# Side-chain replacements in a minibinder against a Nitrospira response regulator

The target was a putative response regulator from Nitrospira.

Target sequence: MAQAKILIVDDEVVVAEDIRRQLRALGYLVVGVVASGDEAVRLAGEHQPDLILMDIKLKGSMDGIDAARTIQSRYGTPVIYLTAFSDEETLERARETLPLAYLIKPFVSSDLRAALELALFRQRVSRISEQRGRWLEAVVLSMEDAVVTVDQQGRVTMLNPAAEGLTGWAQPDALGKAVQEVMVLLEPESGRPVPSPAIQVLRKGTPAGLGGRPFLLVSRNGHEHRITDSAAMIRDERGNPSGVVLVFRPVSA

Starting binder sequence: SKEEELFDLVKNFDKPNALTKFLILLFDMSPGEFESIVEKMTEKEIEWFEEIVEAADPEEVKRRR

Predicted structure:
């Protein structure tokens, strides 16, 4: 469930207290209620809120838009502006900070809930998408199945620990080598060398199926392992091919 | 479709080889394609996804908390 941390920034005490009560009723953690832009910047750093409800109009030298700009630059914390009416110039300044939403005062609890749920969900999605590459690397390193990645020239770019165990190659020694040198594959009956599934994927652009016909993997020390494998294209942020991932495991005869 | 396959794997992650199939699918889609699919996920599906990351990477757990 969402235990999101919310910072409230509004210099109208009655309004701020009403918002705090509504947030608590909705199950959010209010980490602070402040009335100035300077305090908003300070508490954003101190409490690391997930989202800030920011009144556009604040007393003092730093209005809500100035505060939001500073907070975005330093911490990246998303903002929902609280507004009543503002001239076009003020609204244009607010848009430049790329807020998640505007919430027009006065608002009811359902408006607040809807704005928060959407904003927090989108922020969470954005965070997950940003970290996808690191997440994939972490999963690969923890897998029991062996994983090898190669670049578009078929040169090894990574071996996970399971792949090191089956191939007999330490990753530093395997980096940059042709995949066929590191993963020596033989047809079980004939003993003939088999082209790497990675090369097939690079040439044809289609994944090799999981659970395909078993091969013999010959480790660096000469041990043979019966394996099954599958291979798929790795794609960059534009959808263009950038390499191949191979996943393989031992099987019994 | 990749989207339907991803959601099916998320719902059935307790099945054998689900992690391997999930990984292969994620490598075969672009980051933009992945983001589009994640935007359609329910809160429960996202929580499940984050739990997989926590199980795989202790350093990510620190940043999530």
């Amino acid at each position: 469930m969402a235990q999101a941390k919310i910072l409230i920034v509004d210099d109208e005490v009655v309004v701020a207290e009403d918002i705090r009560r509504q947030l608590r009723a909705l199950g959010y953690l209010v980490v602070g209620v402040v009335a100035s832009g300077d305090e908003a910047v300070r508490l954003a750093g101190e409490h690391q809120p997930d989202l800030i409800l920011m009144d556009i109009k604040l007393k003092g030298s730093m209005d809500g838009i100035d505060a939001a700009r500073t907070i975005q630059s330093r911490y990246g914390t998303p903002v929902i502006y609280l507004t009543a009416f503002s001239d076009e110039e003020t609204l244009e300044r607010a848009r430049e900070t790329l807020p998640l939403a505007y919430l027009i005062k006065p608002f009811v609890s359902s408006d607040l809930r809807a704005a928060l749920e959407l904003a927090l969900f989108r922020q969470r999605v954005s965070r997950i998408s940003e970290q996808r590459g690191r997440w994939l690397e972490a999963v690969v390193l923890s897998m029991e199945d062996a994983v090898v990645t190669v670049d578009q020239q078929g040169r090894v770019t990574m071996l996970n620990p399971a792949a090191e165990g089956l191939t007999g190659w330490a990753q530093p020694d395997a980096l940059g080598k042709a995949v066929q040198e590191v993963m020596v594959l033989l047809e079980p009956e004939s003993g003939r060398p088999v082209p790497s599934p990675a090369i097939q994927v690079l040439r044809k652009g289609t994944p090799a199926g999981l659970g395909g016909r078993p091969f013999l993997l010959v480790s660096r020390n000469g041990h043979e392992h019966r394996i099954t494998d599958s291979a798929a294209m790795i794609r960059d942020e534009r959808g263009n091919p950038s390499g191949v991932v191979l996943v393989f495991r031992p099987v019994s005869a | 479709s990749k989207e339907e396959e991803l959601f099916d794997l998320v719902k059935n992650f307790d099945k054998p080889n689900a992690l391997t199939k999930f990984l292969i699918l994620l490598f075969d889609m672009s980051p933009g394609e992945f983001e589009s699919i994640v935007e359609k996920m329910t809160e429960k599906e996202i929580e499940w996804f984050e739990e997989i990351v926590e199980a795989a990477d202790p350093e990510e757990v620190k940043r999530r908390r």

All structures and binding outcomes described here were computed rather than measured.

## The binder's central helices

Step 1 applied Leu23Phe/Pro31Lys/Glu39Ile to helices 2 and 3 of the starting binder, whose placement was too uncertain to assign contacts. Against this initial running best, the replacements were predicted to leave a poorer binder. The variant could not be placed reliably either, so no contact explained the decline, and it was dropped.

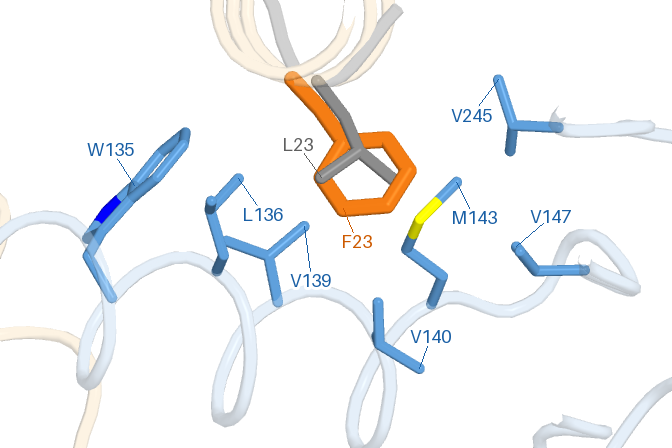
Leu23Phe, with the old side chain gray and the new one orange, near target residues in blue, including Trp135, Leu136 and Met143. In every panel, a dashed line is a polar contact in that particular model; the text goes by what most predictions agree on, which may be fewer bonds.

Step 2 made the single replacement Phe49Leu in helix 4, where the original contacts were likewise unknown. Given this change, the binder was expected to bind far better, and it became the running best. It now adopted a well-defined position, with Leu49 against the target's Ile128. The smaller, branched leucine probably let the helix settle where an aromatic ring fitted poorly.

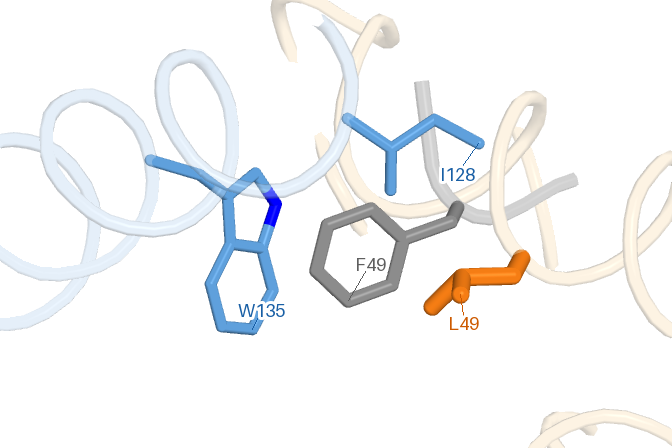
Phe49Leu beside the target's Ile128 and Trp135.

## The target's strands and neighbouring helix

Step 3 combined Ile24Val/Ile52Glu/Pro58Met. Ile24 had rested on the target's Val247, Ile52 had touched target Trp135 and hydrogen-bonded to it through the backbone, and Pro58 had met target Trp135 and Val139. The variant was predicted to underperform the running best by a wide margin and was discarded. It had no dependable placement. Shortening one nonpolar contact and bringing a charge beside the tryptophan may both have contributed.

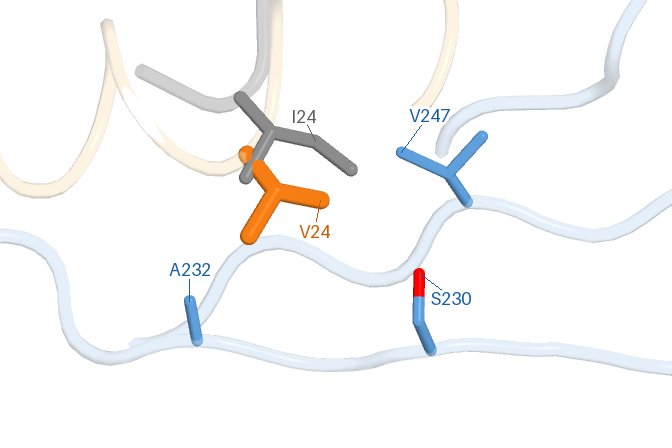
Ile24Val near the target's Ser230, Ala232 and Val247.

Step 4, Ile24Leu/Glu43Asp/Ile52Val, revisited both isoleucines and shortened Glu43, which had formed a salt bridge with the target's Arg124. Predicted binding was severely impaired, and the running best stood. Leu24 reached the target's Ser230, Ala232, Val245 and Val247, but Asp43 lost the salt bridge, and binder positions 52 and 53 lost their backbone hydrogen bonds to the target. A loosened helix 4 may have outweighed the broader strand contact.

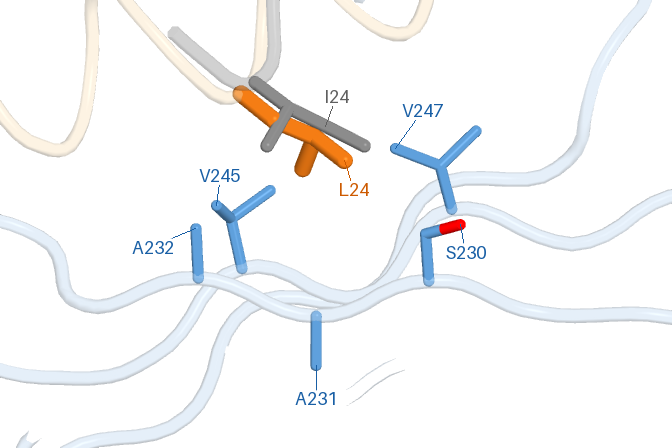
Ile24Leu with the target's Ser230, Ala232, Val245 and Val247.

Step 5 introduced Val10Ile/Phe27Met/Glu39Lys. Val10 had no lasting partner. Phe27 had nestled among the target's Leu136, Val140, Ile234 and Val245, while Glu39 had lain against target Phe121 and Val125. The variant was modelled as a far worse binder than the running best and was set aside. Met27 kept the backbone hydrogen bond to target Arg235 but no longer reached Val140, and Lys39 only grazed its partners. Poorer packing at either site could account for the loss.

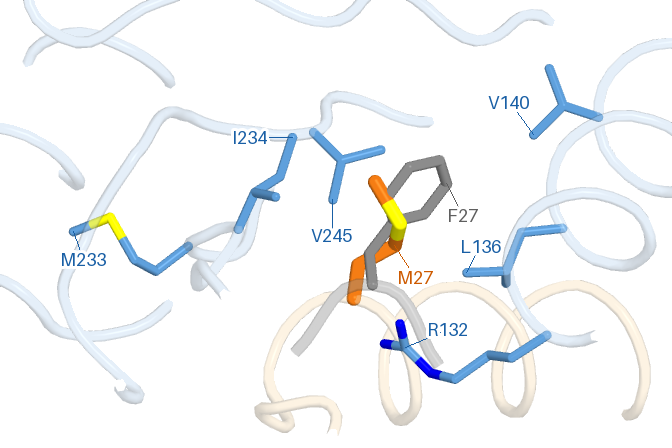
Phe27Met among the target's Leu136, Val140, Ile234 and Val245.

## Along the target's helical face

Step 6 paired Leu19Ile/Ala56Pro. Leu19 had touched the target's Trp135 and Val139, whereas Ala56, in a loop, had made no consistent contact. The pair was predicted to make a better binder than the running best and was carried forward. Ile19 retained only the Trp135 contact and Pro56 gained none, although binder Glu54 now met target Gln131. The contacts offered no clear explanation, but proline may have usefully stiffened the loop.

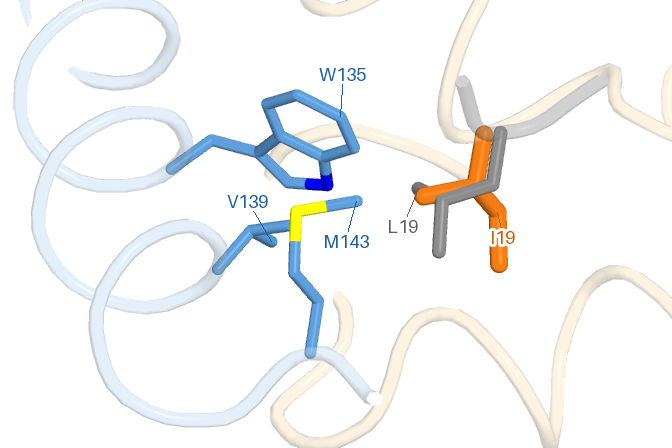
Leu19Ile near the target's Trp135, Val139 and Met143.

Step 7, Glu43Asp/Glu54Leu, replaced glutamates that had formed salt bridges with the target's Arg124 and Arg127, respectively. With these changes, the binder was expected to bind much as before, and they were not kept. Asp43 scarcely reached Arg124, and Leu54 kept only the contact with target Gln131. Both salt bridges seemed dispensable, perhaps because water competes well for exposed charges.

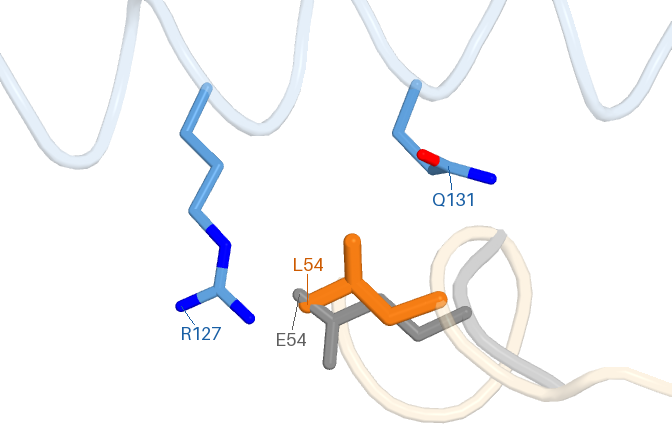
Glu54Leu beside the target's Arg127 and Gln131.

## The pocket between helix and strands

Step 8 tested Phe27Glu/Phe34Val. Phe27 had occupied its nonpolar pocket, and Phe34 had leaned on the target's Ile128, Ser129 and Arg132. This binder fell far short of the running best in the prediction and was rejected. Its position on the target became uncertain. Burying a carboxylate is generally costly and valine covers less surface than phenylalanine, so either replacement could have been responsible.

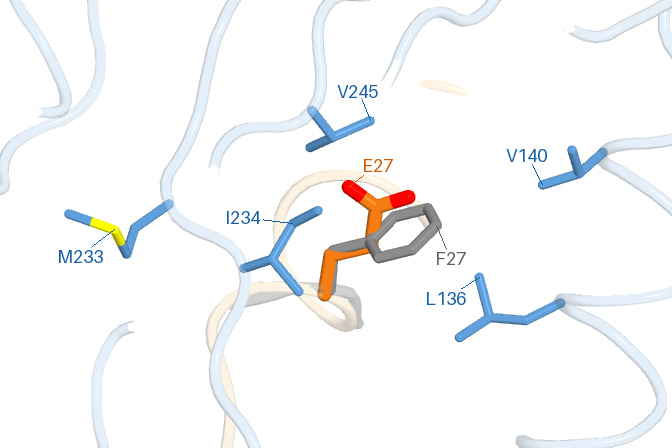
Phe27Glu, overlaid on the earlier design's pose, with the target's Leu136, Val140, Ile234 and Val245.

Step 9 brought in Pro16Met/Phe27Met/Pro31Asp. Pro16 had lacked a stable partner, Phe27 had filled the pocket, and Pro31 had touched the target's Glu237. Computed binding was greatly weakened, so the running best stayed. No reliable arrangement emerged. Plausible causes included losing the aromatic ring, losing two rigid prolines, and placing an acid near the target's glutamate.

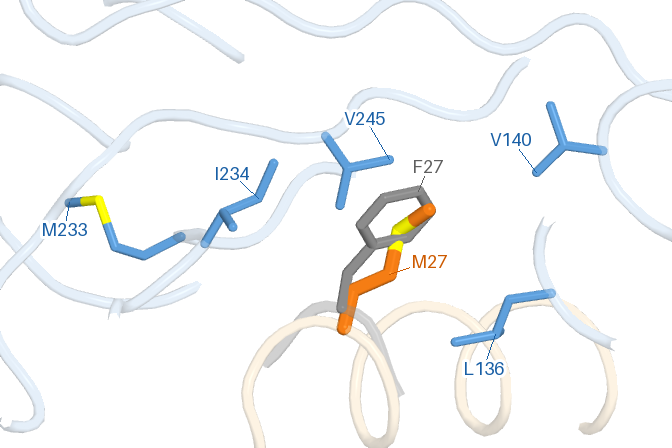
Phe27Met with the target's Leu136, Val140, Ile234 and Val245.

## The target's Arg124 and Trp135 patches

Step 10 altered helix 4 with Ile46Glu/Glu47Asp/Glu54Asn. Ile46 had covered the target's Phe121 and Arg124, Glu47 had brushed that arginine, and Glu54 had engaged target Arg127 and Gln131. The variant was a worse predicted binder than the running best and was not retained. Glu46 and Asp47 both formed salt bridges with Arg124, while those of binder positions 43 and 54 disappeared. The new charge pairs apparently did not make up for these losses and the missing isoleucine packing.

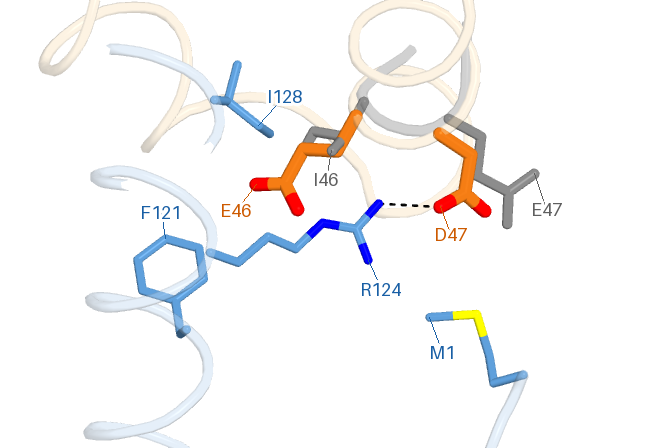
Ile46Glu/Glu47Asp near the target's Phe121, Arg124 and Ile128.

Step 11 combined Phe7Lys/Leu23Val/Ala55Asn. Only Leu23 had made steady contacts, with the target's Trp135, Leu136, Val140 and Met143. Against the running best, the set was predicted to yield a better binder, and it was adopted. Val23 kept all those partners except Val140, Asn55 gained a backbone hydrogen bond to Trp135, and binder Ile52 regained packing against that ring. Lys7 had no steady partner. A better fit around the tryptophan may have helped, though no replacement could be credited alone.

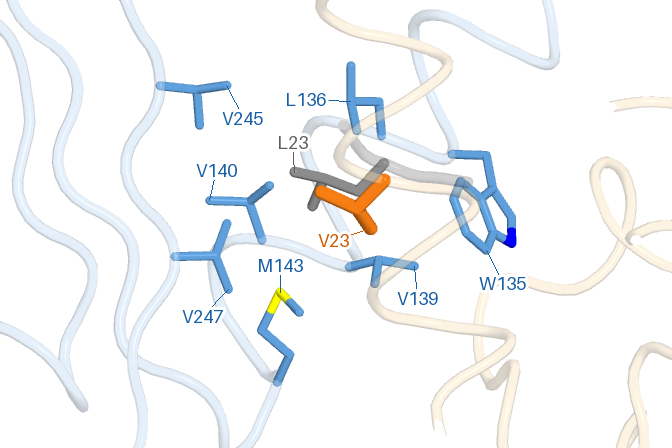
Leu23Val among the target's Trp135, Leu136, Val140 and Met143.

## Around the target's Arg132 and Arg235

Step 12 introduced Asp28Gln/Val53Leu. Asp28 had formed a salt bridge with the target's Arg235, and Val53 had sat against target Gln131, Arg132 and Trp135. Given this pair, the binder was expected to bind about equally well, and the running best was unchanged. Gln28 traded the salt bridge for contact with target Ala232, while Leu53 kept valine's partners, suggesting room for a slightly larger aliphatic group.

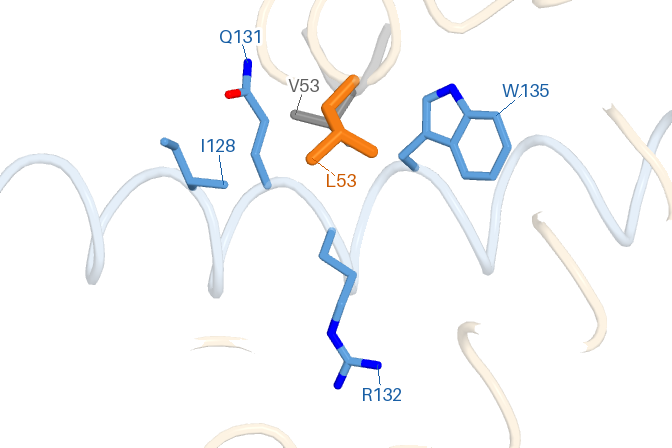
Val53Leu beside the target's Gln131, Arg132 and Trp135.

Step 13, Pro31Asn/Val53His, replaced that same valine and the proline touching target Glu237. The resulting binder was predicted to underperform the running best and was dropped. Asn31 hydrogen-bonded to target Arg132, but His53 lost contact with target Gln131, and binder Pro58 slipped off target Trp135. The polar ring may have fitted less well than valine or leucine, or helix 3 may have needed proline at its start.

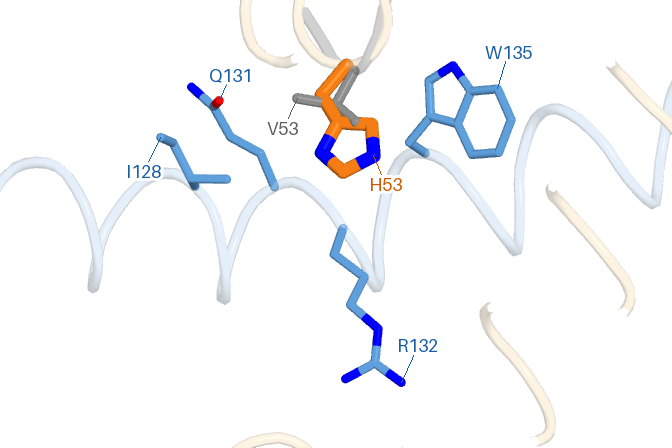
Val53His beside the target's Gln131, Arg132 and Trp135.

Step 14 applied Leu26Lys/Phe27Trp/Pro31Ala. Leu26 had contacted the target's Arg132, Trp135 and Leu136, Phe27 had filled the pocket, and Pro31 had met target Glu237. Modelled binding was sharply impaired, and the variant was discarded. Lys26 put a positive charge near Arg132, Trp27 reached target Val147 but lost Leu136, and Ala31 made only glancing contact. Binder positions 52, 53 and 55 also lost interactions with Trp135. Charge repulsion and an oversized ring may together have shifted the binder.

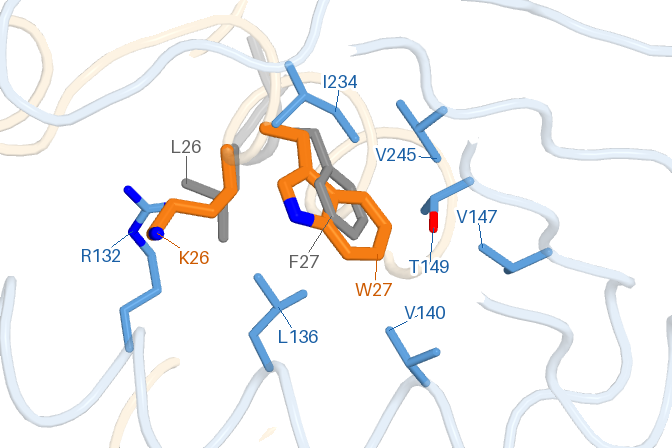
Leu26Lys/Phe27Trp near the target's Arg132, Leu136, Val147 and Ile234.

Step 15 made Asp28Gln alone, replacing the salt-bridge partner of target Arg235. The variant was predicted to be about as good a binder as the running best and was not adopted. Gln28 again rested on target Ala232, suggesting that the salt bridge added little or that the new contact offset its loss.

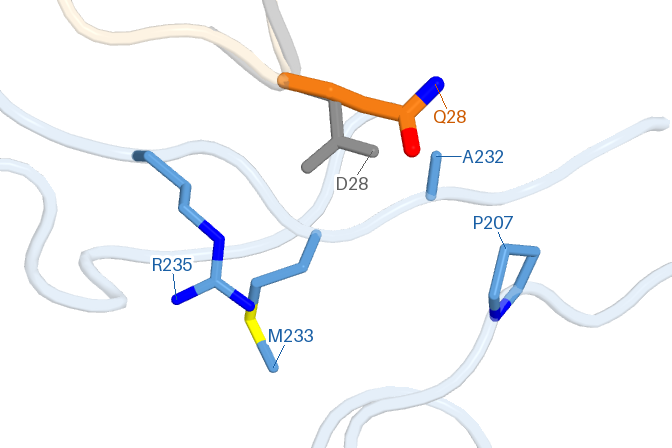
Asp28Gln near the target's Ala232 and Arg235.

## The interface as a whole

The best design overall came from step 11 and carried Phe7Lys/Leu19Ile/Leu23Val/Phe49Leu/Ala55Asn/Ala56Pro. It was predicted to bind far better than the start.

Final binder sequence: SKEEELKDLVKNFDKPNAITKFVILLFDMSPGEFESIVEKMTEKEIEWLEEIVENPDPEEVKRRR

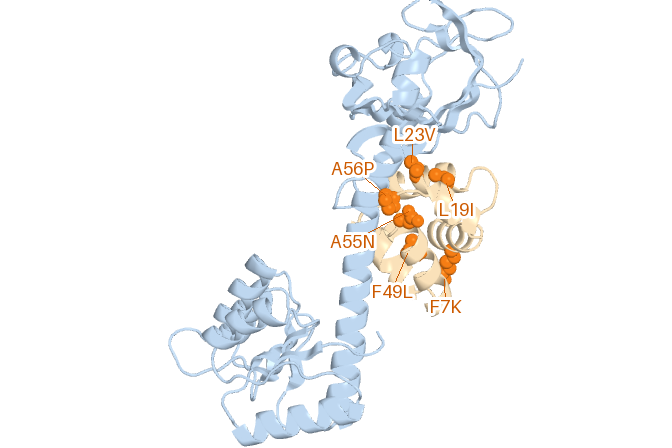
The final complex, with the target pale blue, the binder pale orange and the side chains that differ from the start as orange spheres.

The predictions favored well-sized nonpolar side chains along the target's helix and adjoining strands. The clearest case was leucine rather than phenylalanine at binder position 49, against target Ile128. Evidence from grouped replacements was less direct. It supported keeping binder Phe27 in the pocket lined by target Leu136, Val140, Ile234 and Val245, along with binder Ile24, Leu26, Pro31, Phe34 and Ile46. Around target Trp135, the preferred binder offered compact hydrophobic side chains at Val23, Ile52, Val53 and Pro58, plus backbone hydrogen bonds from Ile52 and Asn55.

The salt bridges from binder positions 28, 43 and 54 appeared replaceable. The predictions disfavored variants that put charges at the binder's nonpolar positions 26, 27, 46 or 52, exchanged Phe27 for methionine or tryptophan, or placed histidine at position 53, even when new hydrogen bonds or salt bridges formed.